Target, a MazF family transcriptional regulator: MNFMQISYKQGDIIFVPYPYTDLTQTKKRPVIIISKNQINKENYIVAKITSVIRNDEFSFVLHEKDLDTKLNKPSEVRTNEIFTIHKTLVIKKFARLTKSVLKELTTKIQDNISTE

Starting design, a 93-residue helical minibinder: NEEEEMTEEEIKLKKFLRKEAQKLLKKAKRLYKKNKKILSKADRMKFFLRIHAAQEFLEDLTAKSMVEEFKYIVSEFKKILKDLDAAIKKAKQ

Computed backbone of the complex, before any changes:
């Protein structure tokens, strides 16, 4: 495996672009990779991160101890806002969740989609 | 603090790769702007986002960034140009 390829892992918090309607500008949006490394080939399955804290049933609040990097703002993962992103849209990695917190997060997401 | 020392060869290579990536970025932006109206809405969005993500990656590189990151972004712009050119040709058929 050569070192010229950059890949991101489950638990990485990354920035991706979000276009303005007129396709002239973008802004960055943080997301967390929730898909297993084994399936992370061309796309990542990600969950939205926001600084708008709702503390509702879909909130997974992030604390400084949960990450390897300081947060600029209080933030939460929206455990019901899941989508795919192509690997070439990753601008940079910002942080990484600890293993235990990642387990808690993925369990919560799984619970949201388990059969009734 | 002991300073991390780069070799003269490494410094020259990073400068060269950055300059190459900047040329490719300009080329990708020009090709996209010239042809965006004939692309499908999906392809317009895809290439717009790919070019801007790559541009921001390039702008975030510093002298302390690994040489592999410079090699990566040159390769990514080349792939963007190849894929964009193919999409333009298909759209003209």
């Amino acid at each position: 495996m050569n070192f010229m390829q950059i890949s991101y892992k489950q638990g990485d918090i990354i920035f991706v672009p979000y276009p303005y309607t007129d396709l002239t500008q973008t802004k960055k949006r943080p997301v967390i990779i929730i898909s297993k490394n084994q399936i992370n080939k061309e796309n990542y399955i990600v969950a939205k991160i926001t600084s708008v804290i709702r503390n509702d049933e879909f909130s997974f609040v992030l604390h400084e101890k949960d990450l390897d990097t300081k947060l600029n703002k209080p933030s939460e993962v929206r455990t019901n806002e899941i989508f795919t992103i192509h690997k070439t849209l990753v601008i940079k990695k910002f942080a990484r969740l600890t293993k235990s917190v990642l387990k808690e997060l993925t369990t919560k997401i799984q619970d949201n989609i388990s059969t009734e | 603090n002991e300073e991390e020392e780069m070799t003269e060869e490494e410094i020259k290579l990073k400068k060269f790769l950055r300059k190459e990536a900047q040329k490719l970025l300009k080329k990708a932006k020009r090709l996209y702007k010239k042809n965006k109206k004939i692309l499908s809405k999906a392809d317009r969005m895809k290439f717009f986002l790919r070019i801007h993500a790559a541009q921001e990656f390039l702008e975030d590189l510093t002298a302390k960034s690994m040489v592999e990151e410079f090699k990566y972004i040159v390769s990514e712009f080349k792939k963007i140009l190849k894929d964009l050119d193919a999409a333009i040709k298909k759209a003209k058929q």

The site on the target took in the strand residues Pro17 and Pro19, the loop from Thr21 to Gln25 and the strand from Thr26 to Lys28. It also included the stretch from Thr88 to Lys92 and the N-terminal residues Met1, Phe3 and Met4. All structures and binding outcomes here were computed, and none was measured. Each variant was compared with the baseline, the best design up to that point. The starting design, which the model could not place reliably on the target, was the first baseline.

The first variant combined Leu49→Trp and Ala53→Pro in binder helix 2 with Lys71→Val in helix 3, and it came out behind in the prediction. Neither it nor the baseline had a dependable pose, so contacts could not explain the result. Proline tends to break a helix, which may have contributed.

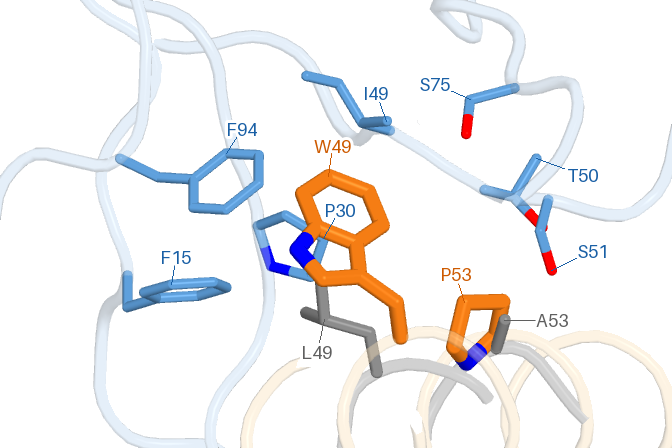
Leu49→Trp and Ala53→Pro near target Phe15, Pro30 and Ile49, with the old binder laid onto the new pose; old side chains are gray, new ones orange and target residues blue. Only one of the repeated predictions is pictured each time, with dashes for its possible hydrogen bonds; some don't hold up in repeat predictions, and the text doesn't count them.

Glu56→Leu and Phe57→Leu in helix 2, with Glu68→Asp in helix 3, gave a poorer predicted binder. Removing the charge at position 56 and shortening the other two side chains left the placement uncertain.

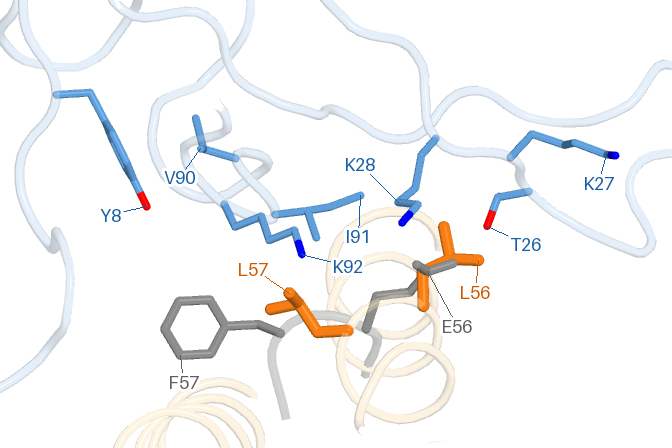
Glu56→Leu and Phe57→Leu near target Thr26, Lys28 and Ile91.

With Phe48→Tyr, Ala53→Met and Asp60→Glu, all in helix 2, the design was less likely to bind, by the model. Each side chain grew, but no defined interface emerged to show which mattered.

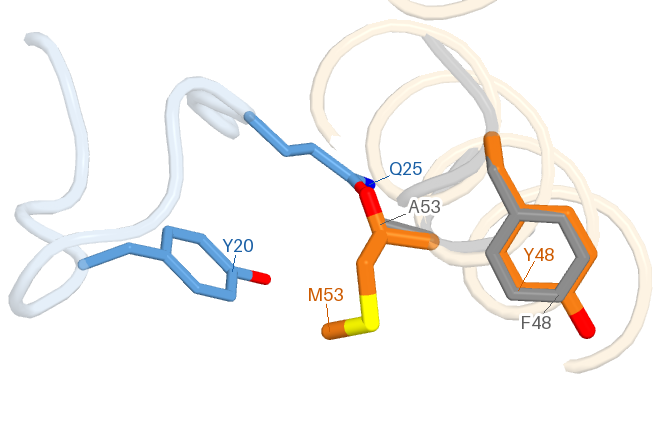
Ala53→Met and Phe48→Tyr near target Tyr20 and Gln25, with the old binder laid onto the new pose.

A variant carrying Tyr32→Phe in helix 1, plus Ala53→Glu and Glu56→Leu, fell behind in the prediction. It removed a hydroxyl and moved a negative charge about one turn along helix 2, and its position on the target remained unresolved.

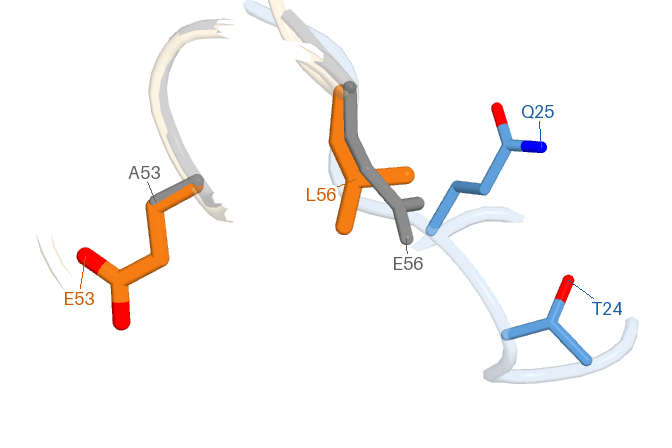
Ala53→Glu and Glu56→Leu near target Thr24 and Gln25, with the old binder laid onto the new pose.

Phe48→Asp alone made a poorer predicted binder. Trading an aromatic ring for a short acid removes nonpolar surface and weakens helices, though without a reliable pose either explanation was conjecture.

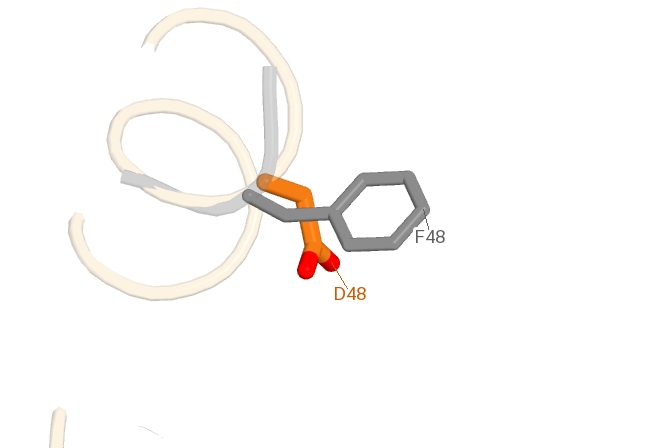
Phe48→Asp, with the old binder laid onto the new pose and no target residue close enough to draw.

Leu49→Thr with Ala53→Phe left the design less likely to bind, by the model. The pair shifted bulk from one turn of helix 2 to the next, and again there were no trustworthy contacts to interpret.

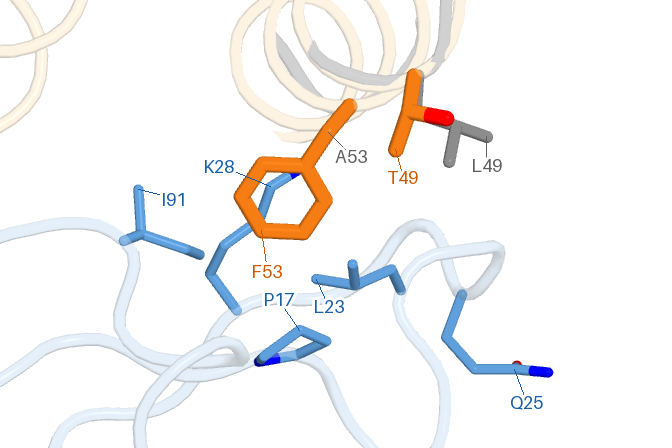
Ala53→Phe and Leu49→Thr near target Pro17, Leu23 and Ile91, with the old binder laid onto the new pose.

Glu56→Tyr came out ahead in the prediction and became the baseline. The binder now had a defined pose, in which Tyr56 lay against target Lys28 and Ile91. A tyrosine ring can cover both a branched hydrophobic residue and the aliphatic stem of a lysine, and this probably gave helix 2 an anchor that glutamate could not supply. In the same pose, binder Phe48 rested on target Leu23, Thr24 and Gln25, and binder Leu49 on target Pro17, Pro19 and Leu89.

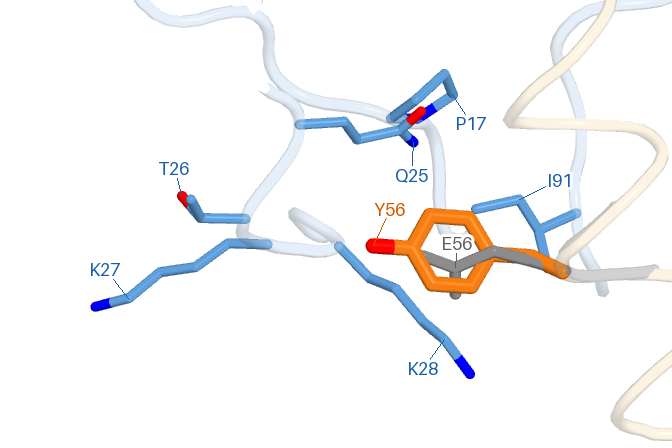
Glu56→Tyr among target Pro17, Thr26, Lys28 and Ile91.

Lys41→Arg in helix 2, together with Glu76→Val in helix 3, yielded a poorer predicted binder. Position 41 made no lasting contact with either side chain. Binder Glu76 had rested on target Thr88, and the shorter valine lost that contact, while binder Phe48 gained one with target Pro19. The loss at Thr88 was a possible cause, but the mutations were not separated.

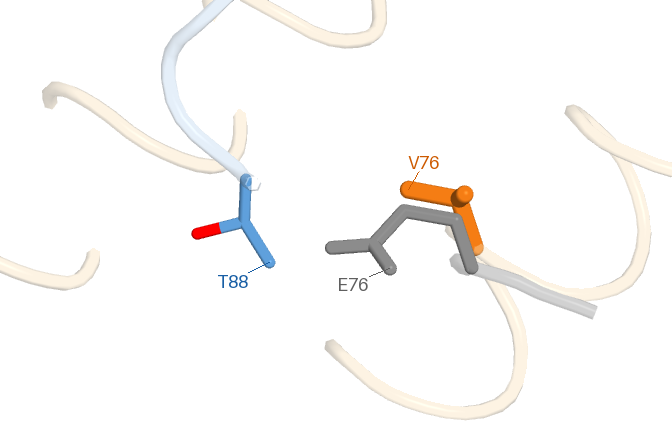
Glu76→Val beside target Thr88.

The triple mutation Phe48→Leu, Leu49→Trp and His52→Tyr came out far behind in the prediction. The defined pose disappeared, and with it the packing of binder position 48 on the target's Leu23 loop and of position 49 on target Pro17, Pro19 and Leu89. His52 had made no stable contact. Larger rings at positions 49 and 52 may have crowded the face of helix 2.

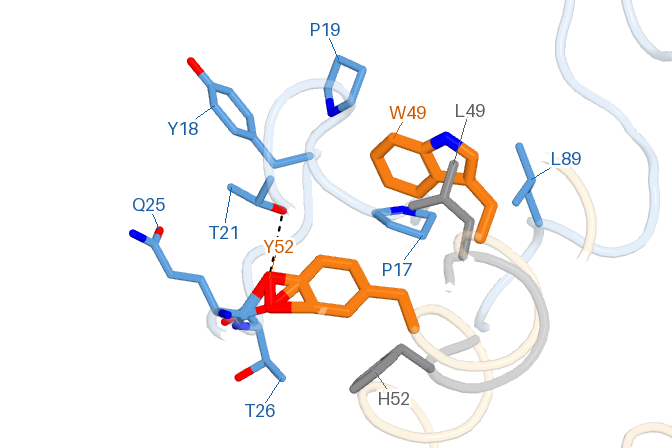
Leu49→Trp and His52→Tyr near target Pro17, Pro19, Thr26 and Leu89.

Phe48→Leu paired with His52→Asp was more likely to bind, by the model, and both mutations were carried forward. Binder Leu48 kept the phenylalanine's contacts with target Leu23, Thr24 and Gln25 and added Thr26. Where histidine had been idle, binder Asp52 packed against target Thr26 and hydrogen-bonded to its backbone and side chain. A short carboxylate is well suited to accepting bonds from a backbone amide and a neighbouring hydroxyl. Binder Lys41 also came to rest on target Leu23. Credit could not be divided between the mutations, but the result suggested that Leu48 had not caused the previous variant's collapse by itself.

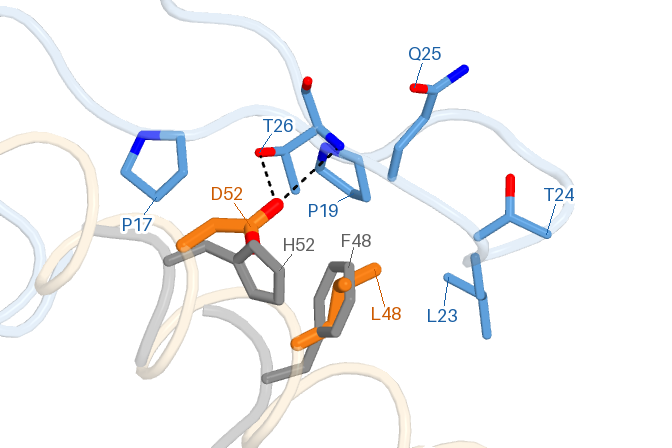
Phe48→Leu and His52→Asp beside target Leu23, Thr24, Gln25 and Thr26.

Tyr32→Leu in helix 1 was a poorer predicted binder. The tyrosine had only grazed target Leu23, and leucine made no stable target contact, although binder Leu49 picked up target Tyr18. So small a change in contacts did not fully explain the outcome; the ring's reach, or its packing within the binder, may have mattered.

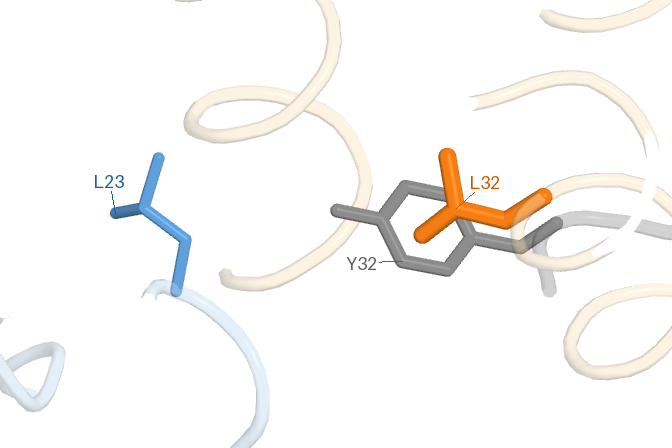
Tyr32→Leu beside target Leu23.

Asp52→Val with Tyr56→Leu came out about level in the prediction, and the baseline stayed. Binder Asp52 and Tyr56 had both been hydrogen-bonded to the backbone and side chain of target Thr26. Those bonds vanished, as did position 56's contact with target Lys28. Instead, Val52 packed against target Pro17, Thr21 and Thr26, and Leu56 against Thr26 and Ile91.

The pose also shifted. Binder Lys29, Tyr32 and Lys33 settled on target Leu23, while binder Lys41 and Met45 left it, and Met45 also left target Pro19. Nonpolar packing in a different arrangement apparently made up for the lost polar bonds.

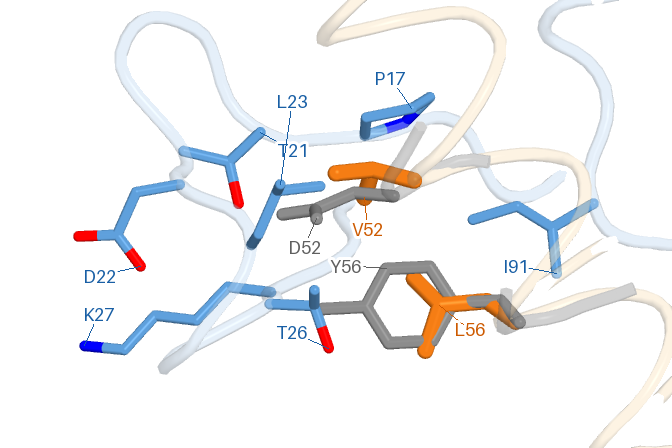
Tyr56→Leu and Asp52→Val near target Pro17, Thr21, Thr26 and Ile91.

Tyr56→Glu with Glu68→Ile was much less likely to bind, by the model. The binder no longer had a credible placement. Tyr56 had linked target Thr26, Lys28 and Ile91, whereas binder Glu68 had only brushed the target's N-terminus. Position 56 was therefore the likelier cause, consistent with the uncertain pose of the starting design, which also had glutamate there.

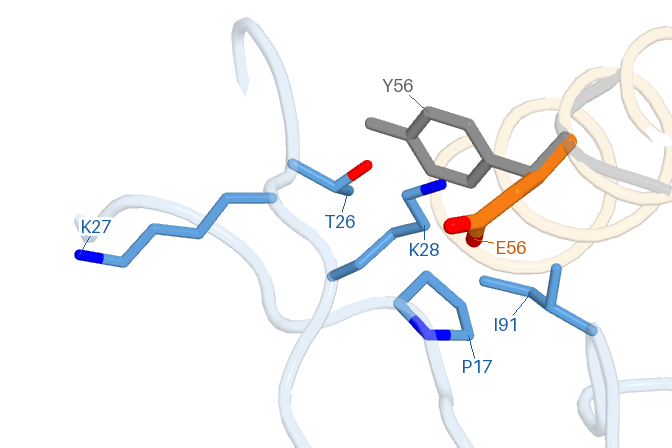
Tyr56→Glu near target Thr26, Lys28 and Ile91, with the variant laid onto the earlier design's pose.

Lys36→Phe in helix 1 and Phe57→Ile in helix 2 produced a better predicted binder, which became the baseline. Lysine had made no stable contact, but binder Phe36 packed against target Leu23. Binder Phe57 had only skimmed target Val90 and Ile91, whereas Ile57 sat against Ile91. Around target Leu23, binder Tyr32 gained a hydrogen bond to the backbone, and binder Arg44 moved in as Lys41 drew back. Each mutation matched a nonpolar side chain to a nonpolar partner, so either or both could have helped.

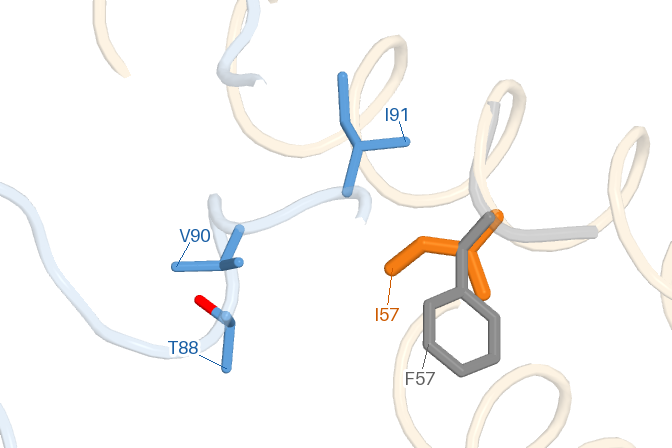
Phe57→Ile beside target Thr88, Val90 and Ile91.

Ile57→Ala with Glu68→Ala fell far behind in the prediction. Binder Ala57 scarcely reached target Ile91, and position 68 lost the packing that glutamate had made on target Met4 in this baseline. Both truncations removed contact surface, and this variant alone could not show which cost more.

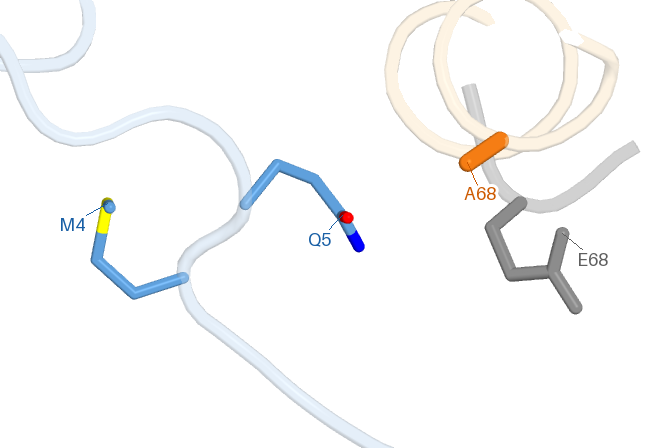
Glu68→Ala near target Met4 and Gln5.

Lys41→Arg with Lys79→Gln was about as likely to bind as the baseline, by the model, and was not kept. Binder Lys41 had been at the fringe of target Leu23; arginine packed against it and hydrogen-bonded to the backbone of target Thr21. Position 79, in helix 3, made no stable contact before or after. The added contacts brought no clear predicted gain, perhaps because an exposed, flexible side chain gives up water and mobility to make them.

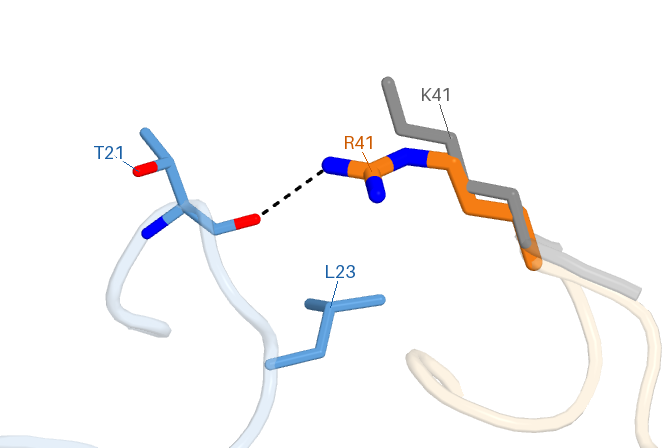
Lys41→Arg beside target Thr21 and Leu23.

Leu48→Glu alone made a far poorer predicted binder. Leucine had lain along target Leu23 through Thr26, and with glutamate the model could no longer settle on a pose. Burying a charge against this loop was probably costly. That reading fitted the earlier setback with aspartate and the defined poses seen with phenylalanine and leucine.

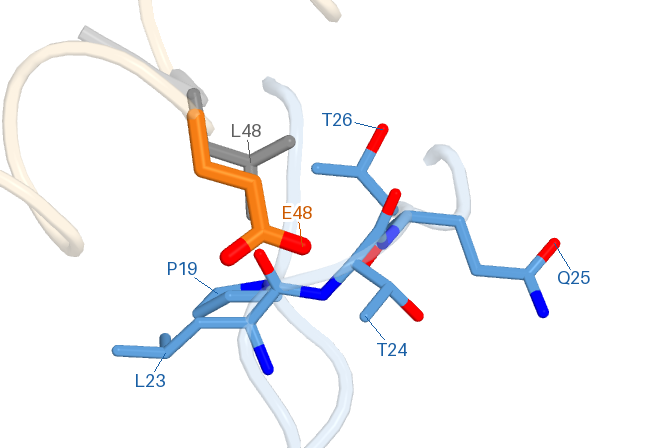
Leu48→Glu near target Leu23, Thr24, Gln25 and Thr26, with the variant laid onto the earlier design's pose.

Lys41→Arg, Ala54→Gln and Glu68→Ala together came out ahead in the prediction, and all were kept. Binder Arg41 packed on target Leu23. Alanine at position 54 of helix 2 had made no stable contact, but the longer, polar Gln54 hydrogen-bonded to the backbone of target Thr88. Binder Ala68 gave up target Met4 and only brushed Met1 and Phe3. Nearby, binder Glu69 gained target Phe3, while binder Met66 left target Met4 and binder Glu76 left target Thr88.

Gln54 was a plausible source of the gain, since Arg41 had appeared earlier without benefit, but no variant isolated it. The tolerance of Ala68 here also suggested that Ile57→Ala had driven the large loss when those two were paired.

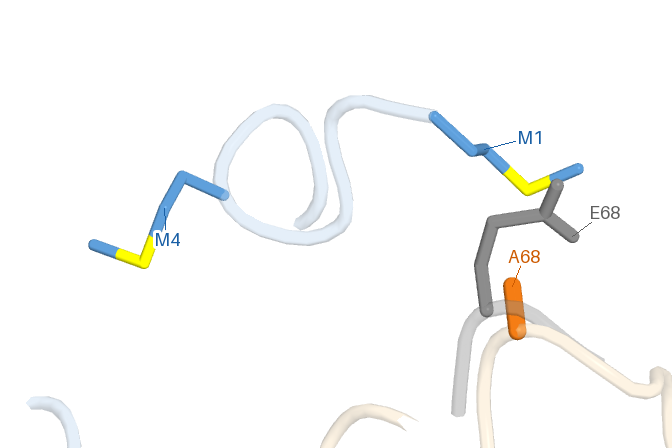
Glu68→Ala near target Met1 and Met4.

With Asp60→Tyr in helix 2, the design was far less likely to bind, by the model. Binder Asp60 had formed a salt bridge with target Lys92, and the variant had no reliable pose. Tyrosine both removed the complementary charge and added bulk, and either may have unseated the helix.

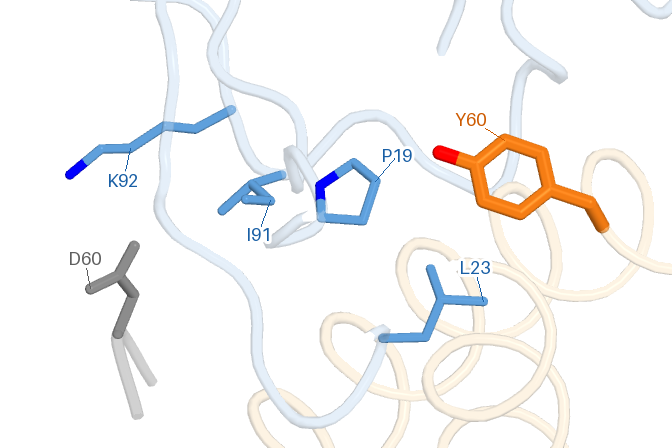
Asp60→Tyr near target Ile91 and Lys92, with the variant laid onto the earlier design's pose.

The best design overall carried Lys36→Phe, Lys41→Arg, Phe48→Leu, His52→Asp, Ala54→Gln, Glu56→Tyr, Phe57→Ile and Glu68→Ala. It was a far better predicted binder than the starting design, and its interface was modelled with confidence.

Final design: NEEEEMTEEEIKLKKFLRKEAQKLLKKAKRLYKKNFKILSRADRMKFLLRIDAQQYILEDLTAKSMVAEFKYIVSEFKKILKDLDAAIKKAKQ

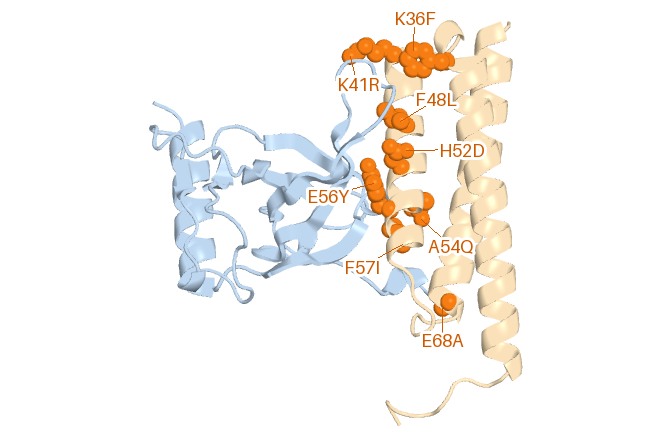
The whole final complex, with the target pale blue, the binder pale orange and the side chains that differ from the start as orange spheres.

Against this target, the predictions favored an interface carried by binder helix 2. They favored tyrosine at position 56, covering target Pro17, Lys28 and Ile91 and hydrogen-bonding to Thr26, alongside aspartate at 52, also bonded to Thr26. Val52 with Leu56 was a comparable alternative in a shifted pose. Medium-sized hydrophobic side chains suited the surrounding positions: Leu48 along target Leu23 to Thr26, Leu49 on target Pro17, Pro19 and Leu89, and Ile57 on target Ile91. Binder Ala53 stayed small against target Pro17 and Leu89, though it was never varied alone.

At the edges, the favored design surrounded target Leu23 with binder Tyr32, Phe36, Arg41, Arg44 and Met45. It paired an acid at binder position 60 with target Lys92 and a polar side chain at 54 with the backbone of target Thr88. In helix 3, binder Glu69 and Tyr72 rested on target Phe3, with Tyr72 also reaching Met4.

The predictions argued most directly against an acid at binder position 48, tyrosine at 60 and leucine at 32. On the weaker evidence of combined mutations, they also disfavored glutamate at 56, alanine at 57, and large aromatic rings at 49 and 52 together.